The starting design is a 65-residue minibinder that lays two helices against a helical surface of a nucleotide pyrophosphohydrolase from Cyanobacteriota. All structures and effects reported here come from a computational model, and none has been checked by experiment.

Target sequence: MNNTALSFLDDGQSITSVVSALHNYFKNSYSSAKVKRSELLSQLESATGAEEAALLEELQQTAELLTMFGALSDSLSIADRILHSHAVIKAMGMDSELYQPHIETEDEIERDRALAQSRHKPAL

Starting design: FDRKKFEDLISRIRKILEEYIKFKIKAEKSGSSSKKEKEYEKKALEYLKELLEEILKEIEKIEKA

Modelled complex:
């Protein structure tokens, strides 16, 4: 009953292709759940009584879906980048250094390093 | 909705992908045959499909509640 969403995972696909398709699927599922959450919040503004209770329950369900879809999308995004990067071998051979599996600018890397240094002294 | 089961399934998916990537790098260094690579890839895909089917069941539980 639940296999229609994954019918594109038929035999014969490479693992790289499967991971990319799954990433897109859960990313799109996440986006759709975000839209549904916004719609529920809008309806909730004028809801009372039993309608309000039903909307709150549906909002809780949507929040759980967002958590699941987000975790799946994030995990698959990382694997998708590694598998599609021609640096897969370099990434594993550079255990002590970051390979660049996503195209980050030098400014973003410097900002992230400065932020990490700031967090090293949070409560000292 | 069983959050602990979901987190375990995600962790197992990550592990399968990590082991596949490690195998691919090891196979390149040792010059492994393409038959071994295809066989391991097929096993990894079968495991991944099984775990994803379980995740979809957990998602259906949320949608049916």
């Amino acid at each position: 009953m639940n296999n229609t969403a994954l019918s594109f995972l038929d035999d014969g696909q490479s693992i790289t292709s499967v991971v990319s398709a799954l990433h897109n699927y859960f990313k799109n599922s996440y986006s759709s759940a975000k839209v549904k959450r916004s719609e529920l919040l809008s309806q909730l503004e004028s809801a009372t009584g039993a309608e309000e209770a039903a909307l709150l329950e549906e909002l809780q369900q949507t929040a759980e879906l967002l958590t699941m879809f987000g975790a799946l999308s994030d995990s698959l995004s990382i694997a998708d980048r590694i598998l599609h990067s021609h640096a897969v071998i370099k990434a594993m051979g550079m255990d002590s250094e970051l390979y660049q599996p996503h195209i980050e600018t030098e400014d973003e890397i410097e900002r992230d390093r400065a932020l990490a240094q700031s967090r090293h002294k949070p409560a000292l | 909705f069983d959050r602990k089961k979901f987190e375990d399934l995600i962790s197992r998916i990550r592990k399968i992908l990590e082991e596949y990537i490690k195998f691919k790098i090891k196979a390149e260094k040792s010059g492994s045959s393409s038959k071994k690579e295809k066989e391991y890839e097929k096993k990894a895909l079968e495991y991944l499909k099984e775990l994803l089917e379980e995740i979809l069941k957990e998602i259906e539980k949320i949608e049916k509640a």

On the binder's first helix, F6, I10, L17, Y20 and I21 follow the target from M68 and L72 to A79 and L83, and R14 hydrogen-bonds to target S75. On the second, L45, L52 and L56 meet target I15, V18, L22, F26 and L6, while I59 and I62 settle around target M68. Each variant is made from, and compared with, the best design so far, called the current lead.

The first variant, E60R, reverses the charge of a second-helix residue that grazes target M1. Predicted affinity is essentially unchanged, and the starting design remains the current lead. The arginine only brushes target N3, so neither charge seems to find a useful partner.

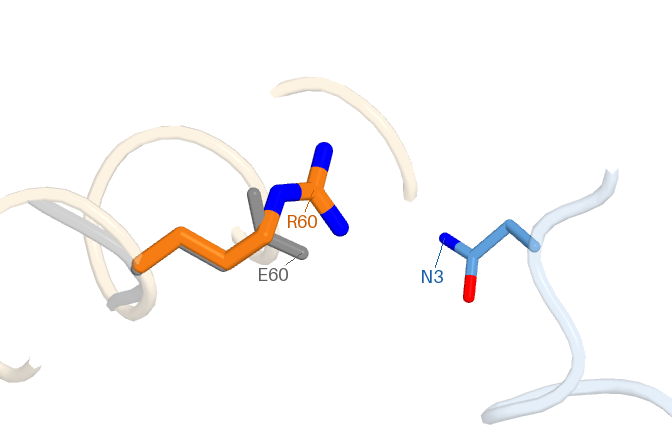
E60R near target N3, with the old binder overlaid on the new pose, the old side chain in gray, the new one in orange and target residues in blue. Dashes in these pictures mark polar contacts in a single prediction; the discussion ignores those that don't recur across predictions.

A65R changes the binder's last residue, whose backbone hydrogen-bonds to target Q61. Predicted affinity rises, and this variant becomes the current lead. The pose shifts, and R65 keeps the backbone bond while forming a salt bridge with target E57. A long, positive side chain probably suits this acidic edge, where target E64 is another possible partner.

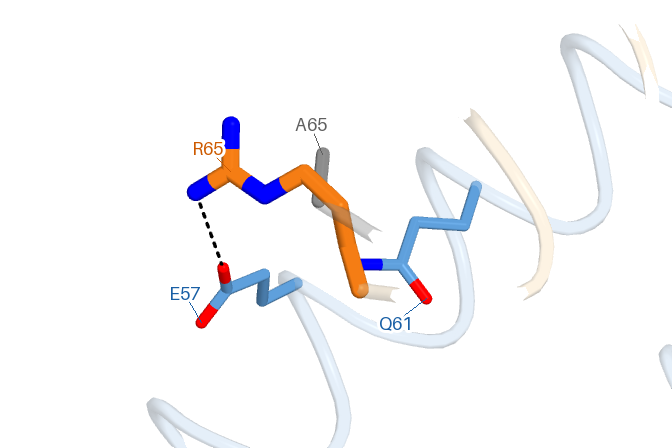
A65R with target E57 and Q61, the old binder overlaid on the new pose.

K49F, L56M, I62V and E63M come together on the second helix. K49 lies against target L9 and pairs with D10, L56 touches target L6, I62 meets target Q61, E64 and L65, and E63 also rests on L65. The model predicts a rise in affinity, and all four edits are carried forward. F49 gives up the salt bridge but contacts target M1, L9 and V18, while M56 extends to target N3 and F26. V62 and M63 both touch target L65 and make backbone hydrogen bonds to Q61. Replacing charges beside nonpolar target residues plausibly helps, though no edit can be credited individually.

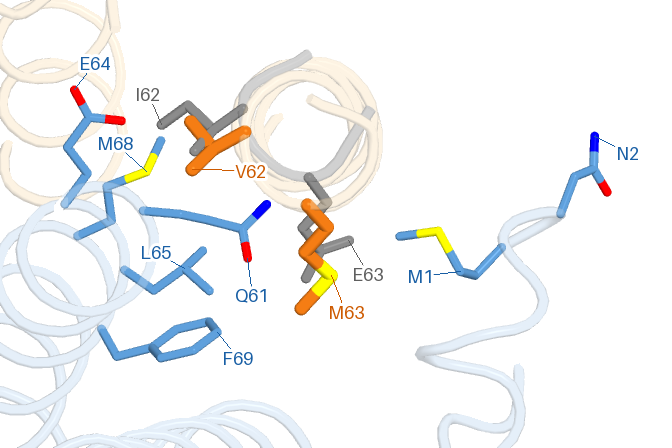
I62V and E63M with target residues including Q61, E64, L65 and M68.

The next variant combines L45Q, E58N, I59V and R65A. L45 sits against target I15 and V18, E58 skims target M68, I59 covers target M68 and F69, and R65 now pairs with target E64. Predicted affinity falls sharply, and the edits are dropped. The model cannot place this binder reliably. A polar group at 45 and a shorter side chain at 59 may weaken hydrophobic contacts at both ends of the helix, but their effects cannot be separated from the other edits.

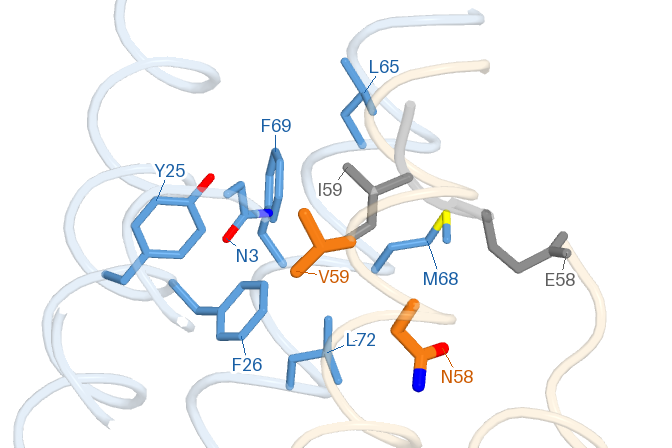
I59V and E58N with target residues including L65, M68, F69 and L72.

K43D reverses a second-helix charge that has no lasting contact with the target. Predicted affinity holds level, so the current lead stays. The aspartate also finds no partner, which probably explains the indifference to charge in this pose.

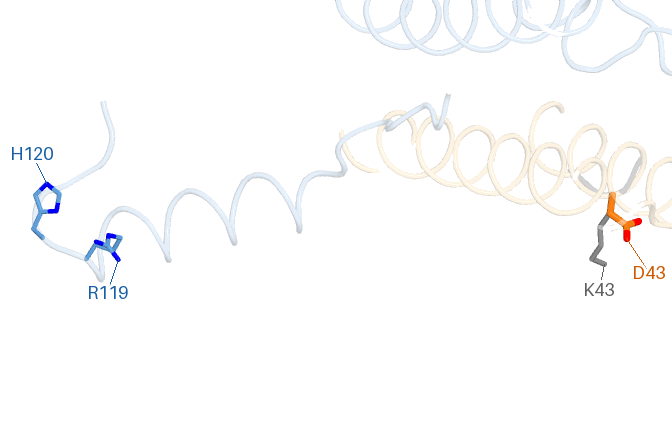
K43D with target R119 and H120.

F1P, R3K, Y20F and R65A are tested as a group. F1 lies across target E64, T67 and M68 and bonds to E64 through its backbone, while R3 grazes target T67. Y20 rests on target I15 and L83, and R65 pairs with target E64. There is no clear change in predicted affinity, and the group is not kept. P1 and K3 make no stable contacts, F20 retains the tyrosine's neighbors, and A65 bonds to target Q61 through its backbone. The binder's ends and the tyrosine hydroxyl appear dispensable in this combination, so the earlier benefit of R65 may depend on context.

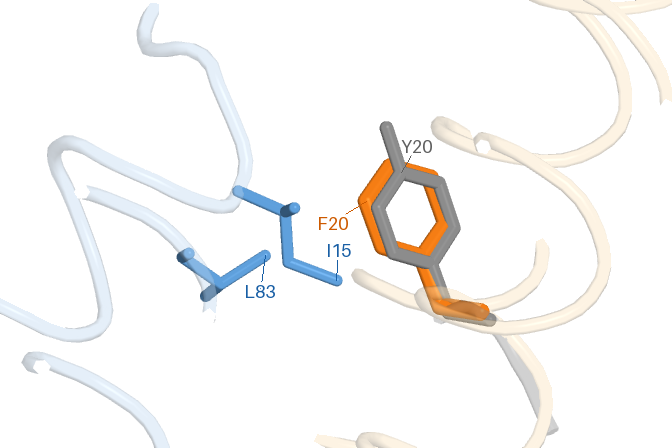
Y20F with target I15 and L83.

I25N puts a polar group at a first-helix position that lightly touches target H86 and P101. Predicted affinity stays about the same, as does the current lead. N25 still brushes target H86, and the site is probably too peripheral here to need a hydrophobic residue.

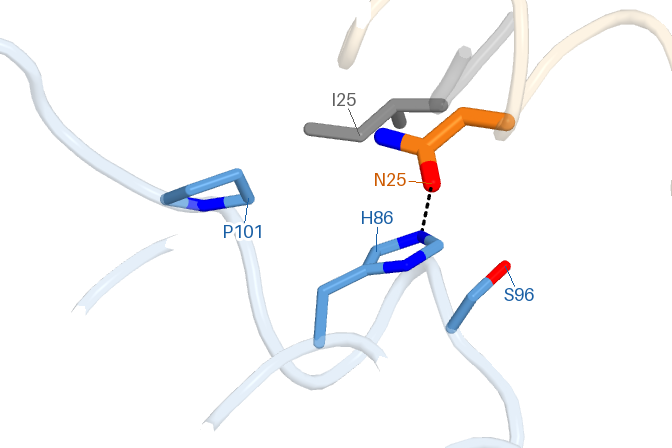
I25N with target H86, S96 and P101.

E18S shortens a first-helix residue lying against target I103. The edit leaves predicted affinity where it was and is not retained. Serine still reaches target I103, suggesting that the glutamate's length and charge add little.

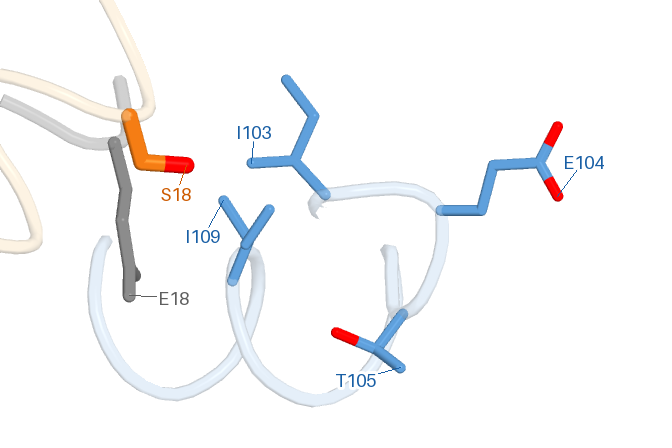
E18S with target I103, E104, T105 and I109.

K22Y and E39Q remove a charge from each helix, at positions with no persistent target contact. Predicted affinity neither rises nor falls appreciably, and the current lead stands. The pose shifts, but neither new side chain engages the target, the likely reason they matter so little.

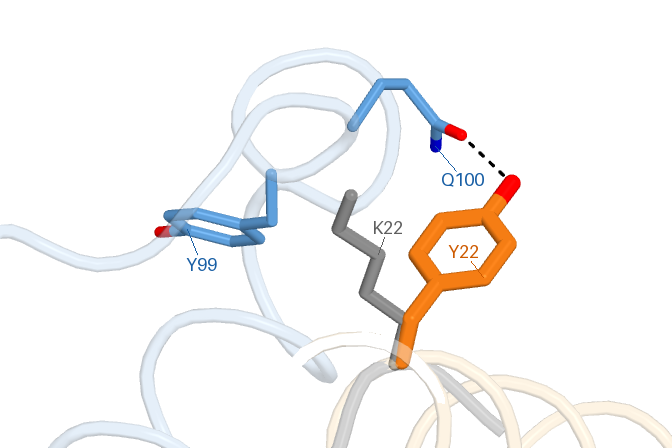
K22Y with target Y99 and Q100, the old binder overlaid on the new pose.

Another variant carries L17Y, E41V, K43W and M56K. L17 now touches target I15 and V19, and E41 hydrogen-bonds to the backbone of target I15. K43 is free of the target, while M56 lies against target N3, L6 and F26. A large fall in predicted affinity follows, and the variant is discarded. No dependable pose emerges. Tyrosine may crowd position 17, valine cannot make the side-chain bond of E41, and lysine brings a charge to a largely nonpolar site. Any of these could contribute.

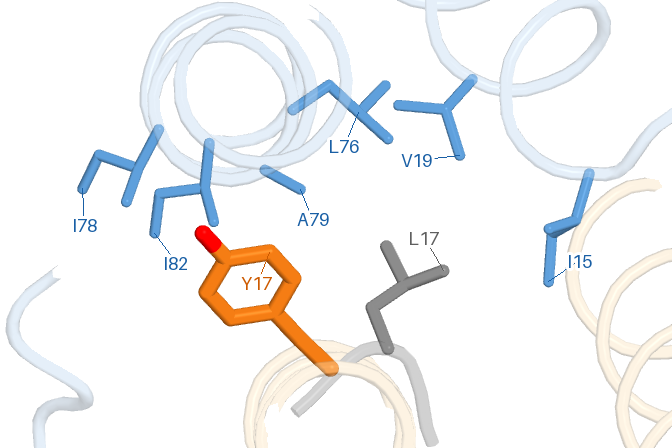
L17Y with target residues including I15, V19 and A79, the variant overlaid on the earlier design's pose.

E50D trims a second-helix acid that makes no regular contact with the target. Predicted affinity is unmoved, and the edit is left behind. D50 keeps the charge and likewise stays clear, so little effect would be expected.

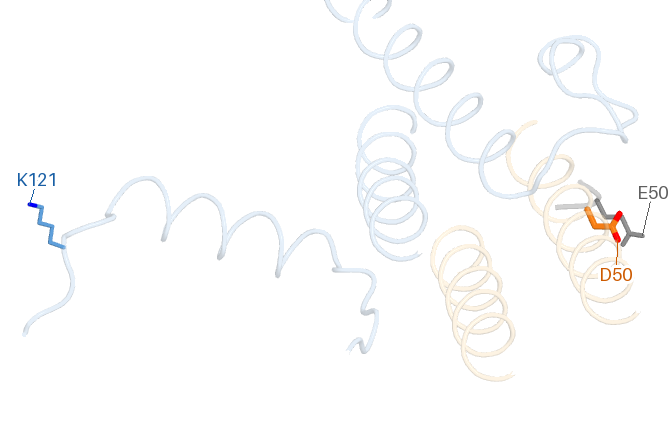
E50D with target K121.

R14F places an aromatic ring on the first helix, where the arginine no longer holds a consistent contact with target S75. Predicted affinity remains comparable, and the current lead is kept. F14 meets target S75, I78 and A79, but the pose shifts and binder I21 loses target I82. The gain and loss may cancel.

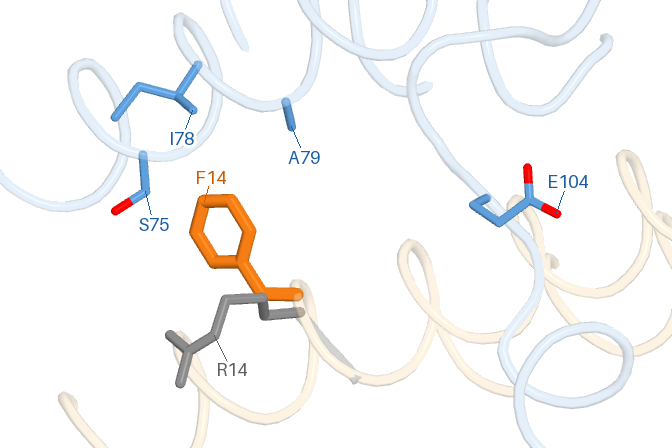
R14F with target S75, I78, A79 and E104.

R14L, I16E, K29H and E41D are introduced together. R14 and I16 have no stable partners, K29 skims target E97, and E41 bonds to the backbone of target I15. Again predicted affinity changes little, and none is adopted. L14 touches target S75, E16 stays clear, and H29 remains at the fringe. D41 only grazes target I15, suggesting that the glutamate's hydrogen bond is not essential.

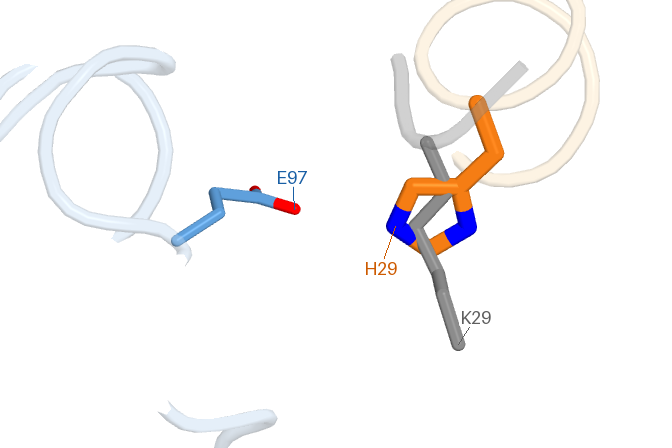
K29H with target E97.

The next set is F6Y, I21M, K26Q and F49W. F6 rests on target M68 and L72, I21 on target I82 and L83, and F49 on target M1, L9 and V18, while K26 has no regular partner. Predicted affinity falls, so the current lead is retained. In a shifted pose, Y6 bonds to the backbone of target M68 but loses L72, and W49 loses target V18. M21 adds target H86, and Q26 reaches target E104. The larger, more polar rings may fit their hydrophobic sites less well than phenylalanine, though neither is tested alone.

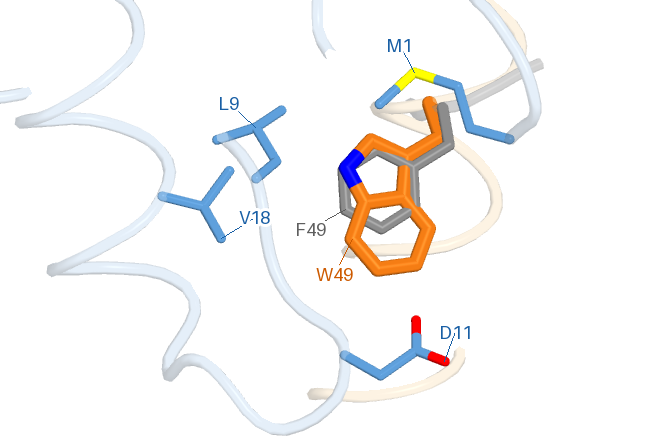
F49W with target M1, L9, D11 and V18.

K15R and K29R preserve positive charges on the first helix, where K15 is unengaged and K29 lightly touches target E97. Predicted affinity shows no real difference, and the lysines stay. R15 grazes target S118 and R29 grazes target Y99, contacts probably too slight to matter.

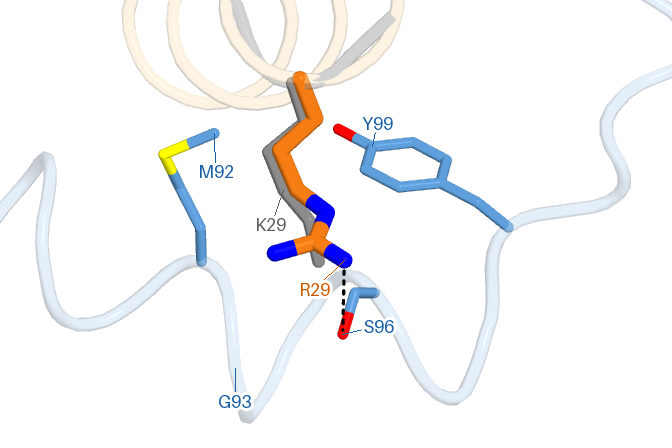
K29R with target M92, G93, S96 and Y99, the old binder overlaid on the new pose.

F1M and A44R alter the binder's N-terminus and second helix. F1 spans target E64, T67 and M68, while A44 just reaches target I15. Predicted affinity rises, making this variant the current lead. Binder M1 preserves the phenylalanine's contacts, and R44 lies against target I109. As the pose shifts, binder K5 and D8 engage target H120, while L17 leaves target I15 and V19. Closer contact with the target's C-terminal helix may explain the gain, but neither edit is isolated.

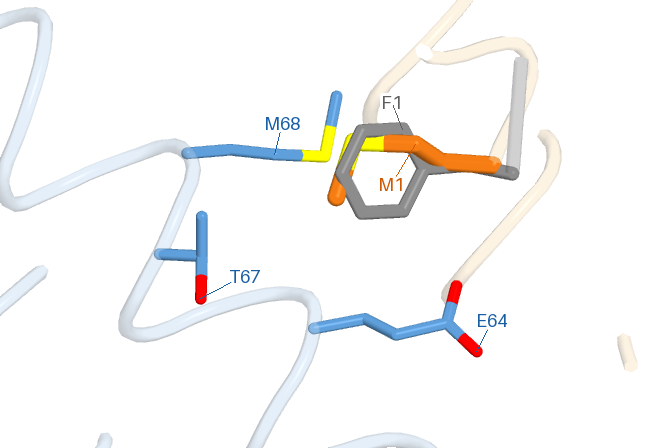
F1M with target E64, T67 and M68, the old binder overlaid on the new pose.

I10W and M56H put rings into both helices. I10 sits against target A71 and L72, and M56 against target N3, L6 and F26. The result is a steep fall in predicted affinity, and both edits are rejected. The model finds no convincing placement for the binder. Tryptophan may be too bulky at 10, and histidine, like lysine before it, may be too polar at 56.

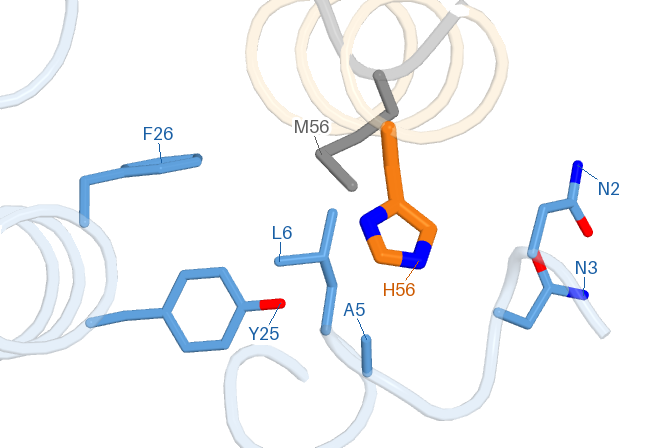
M56H with target residues including N3, L6, Y25 and F26.

L17N and E19D both fall on the first helix. L17 rests on target A79, and E19 hydrogen-bonds to the backbone of target E104 despite their like charges. Predicted affinity falls a long way, and the current lead stays. The binder's position becomes uncertain. Asparagine may leave a nonpolar site poorly filled, and aspartate may be too short to keep the bond. Both residues also favor helices less than those they replace.

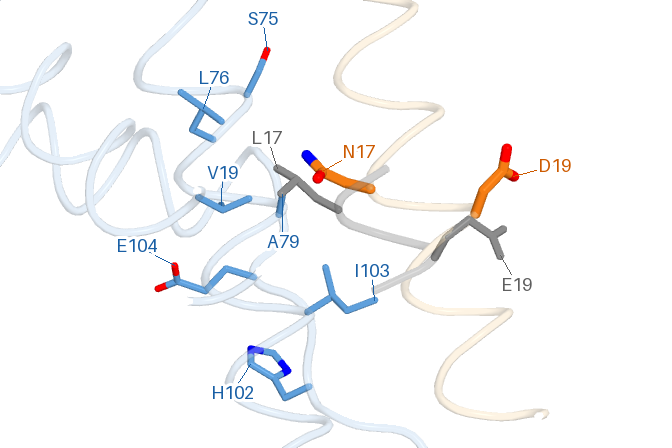
L17N and E19D with target residues including V19, A79, I103 and E104.

The best design overall carries F1M, A44R, K49F, L56M, I62V, E63M and A65R. Its predicted affinity is far above that of the starting design, and its interface is modelled with confidence.

Final design: MDRKKFEDLISRIRKILEEYIKFKIKAEKSGSSSKKEKEYEKKRLEYLFELLEEIMKEIEKVMKR

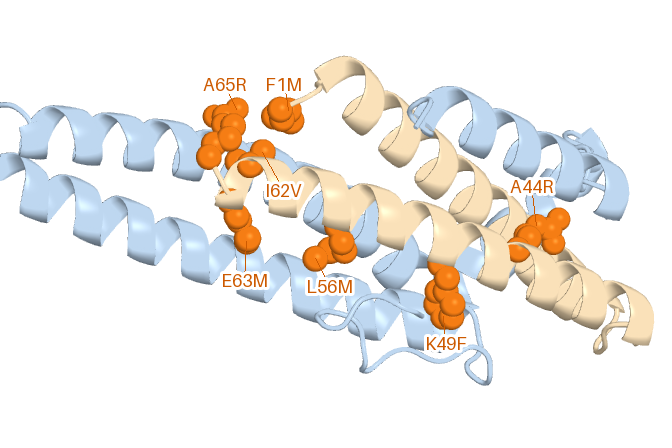
The final complex, with the target in pale blue, the binder in pale orange and side chains that differ from the start as orange spheres.

The predictions favor a continuous hydrophobic face on both binder helices. On the first, that means phenylalanine at 6 and medium-sized aliphatic residues at 10, 17 and 21, following the target from M68 and L72 to A79 and L83. Either tyrosine or phenylalanine serves at 20. On the second, the favored residues are leucine at 45 and phenylalanine at 49 near target V18, methionine at 56 against target L6 and F26, and isoleucine at 59 on target M68 and F69. Nonpolar residues at 62 and 63 cover target L65. Most of these preferences rest on grouped edits.

At the rim, the model favors arginine at 65 beside the target's acidic residues, though it is not indispensable, and arginine at 44 together with methionine at 1. Positions 14, 18, 25 and 60 accept substitutions with little predicted effect. So do 15, 22, 43 and 50, but they were varied before the final pose brought them against the target's C-terminal region. The changes to avoid are those found in variants with lower predicted affinity, chiefly polar or charged residues at 17, 45 and 56, larger rings at 6, 10, 17 and 49, and possibly shorter side chains at 19 and 59.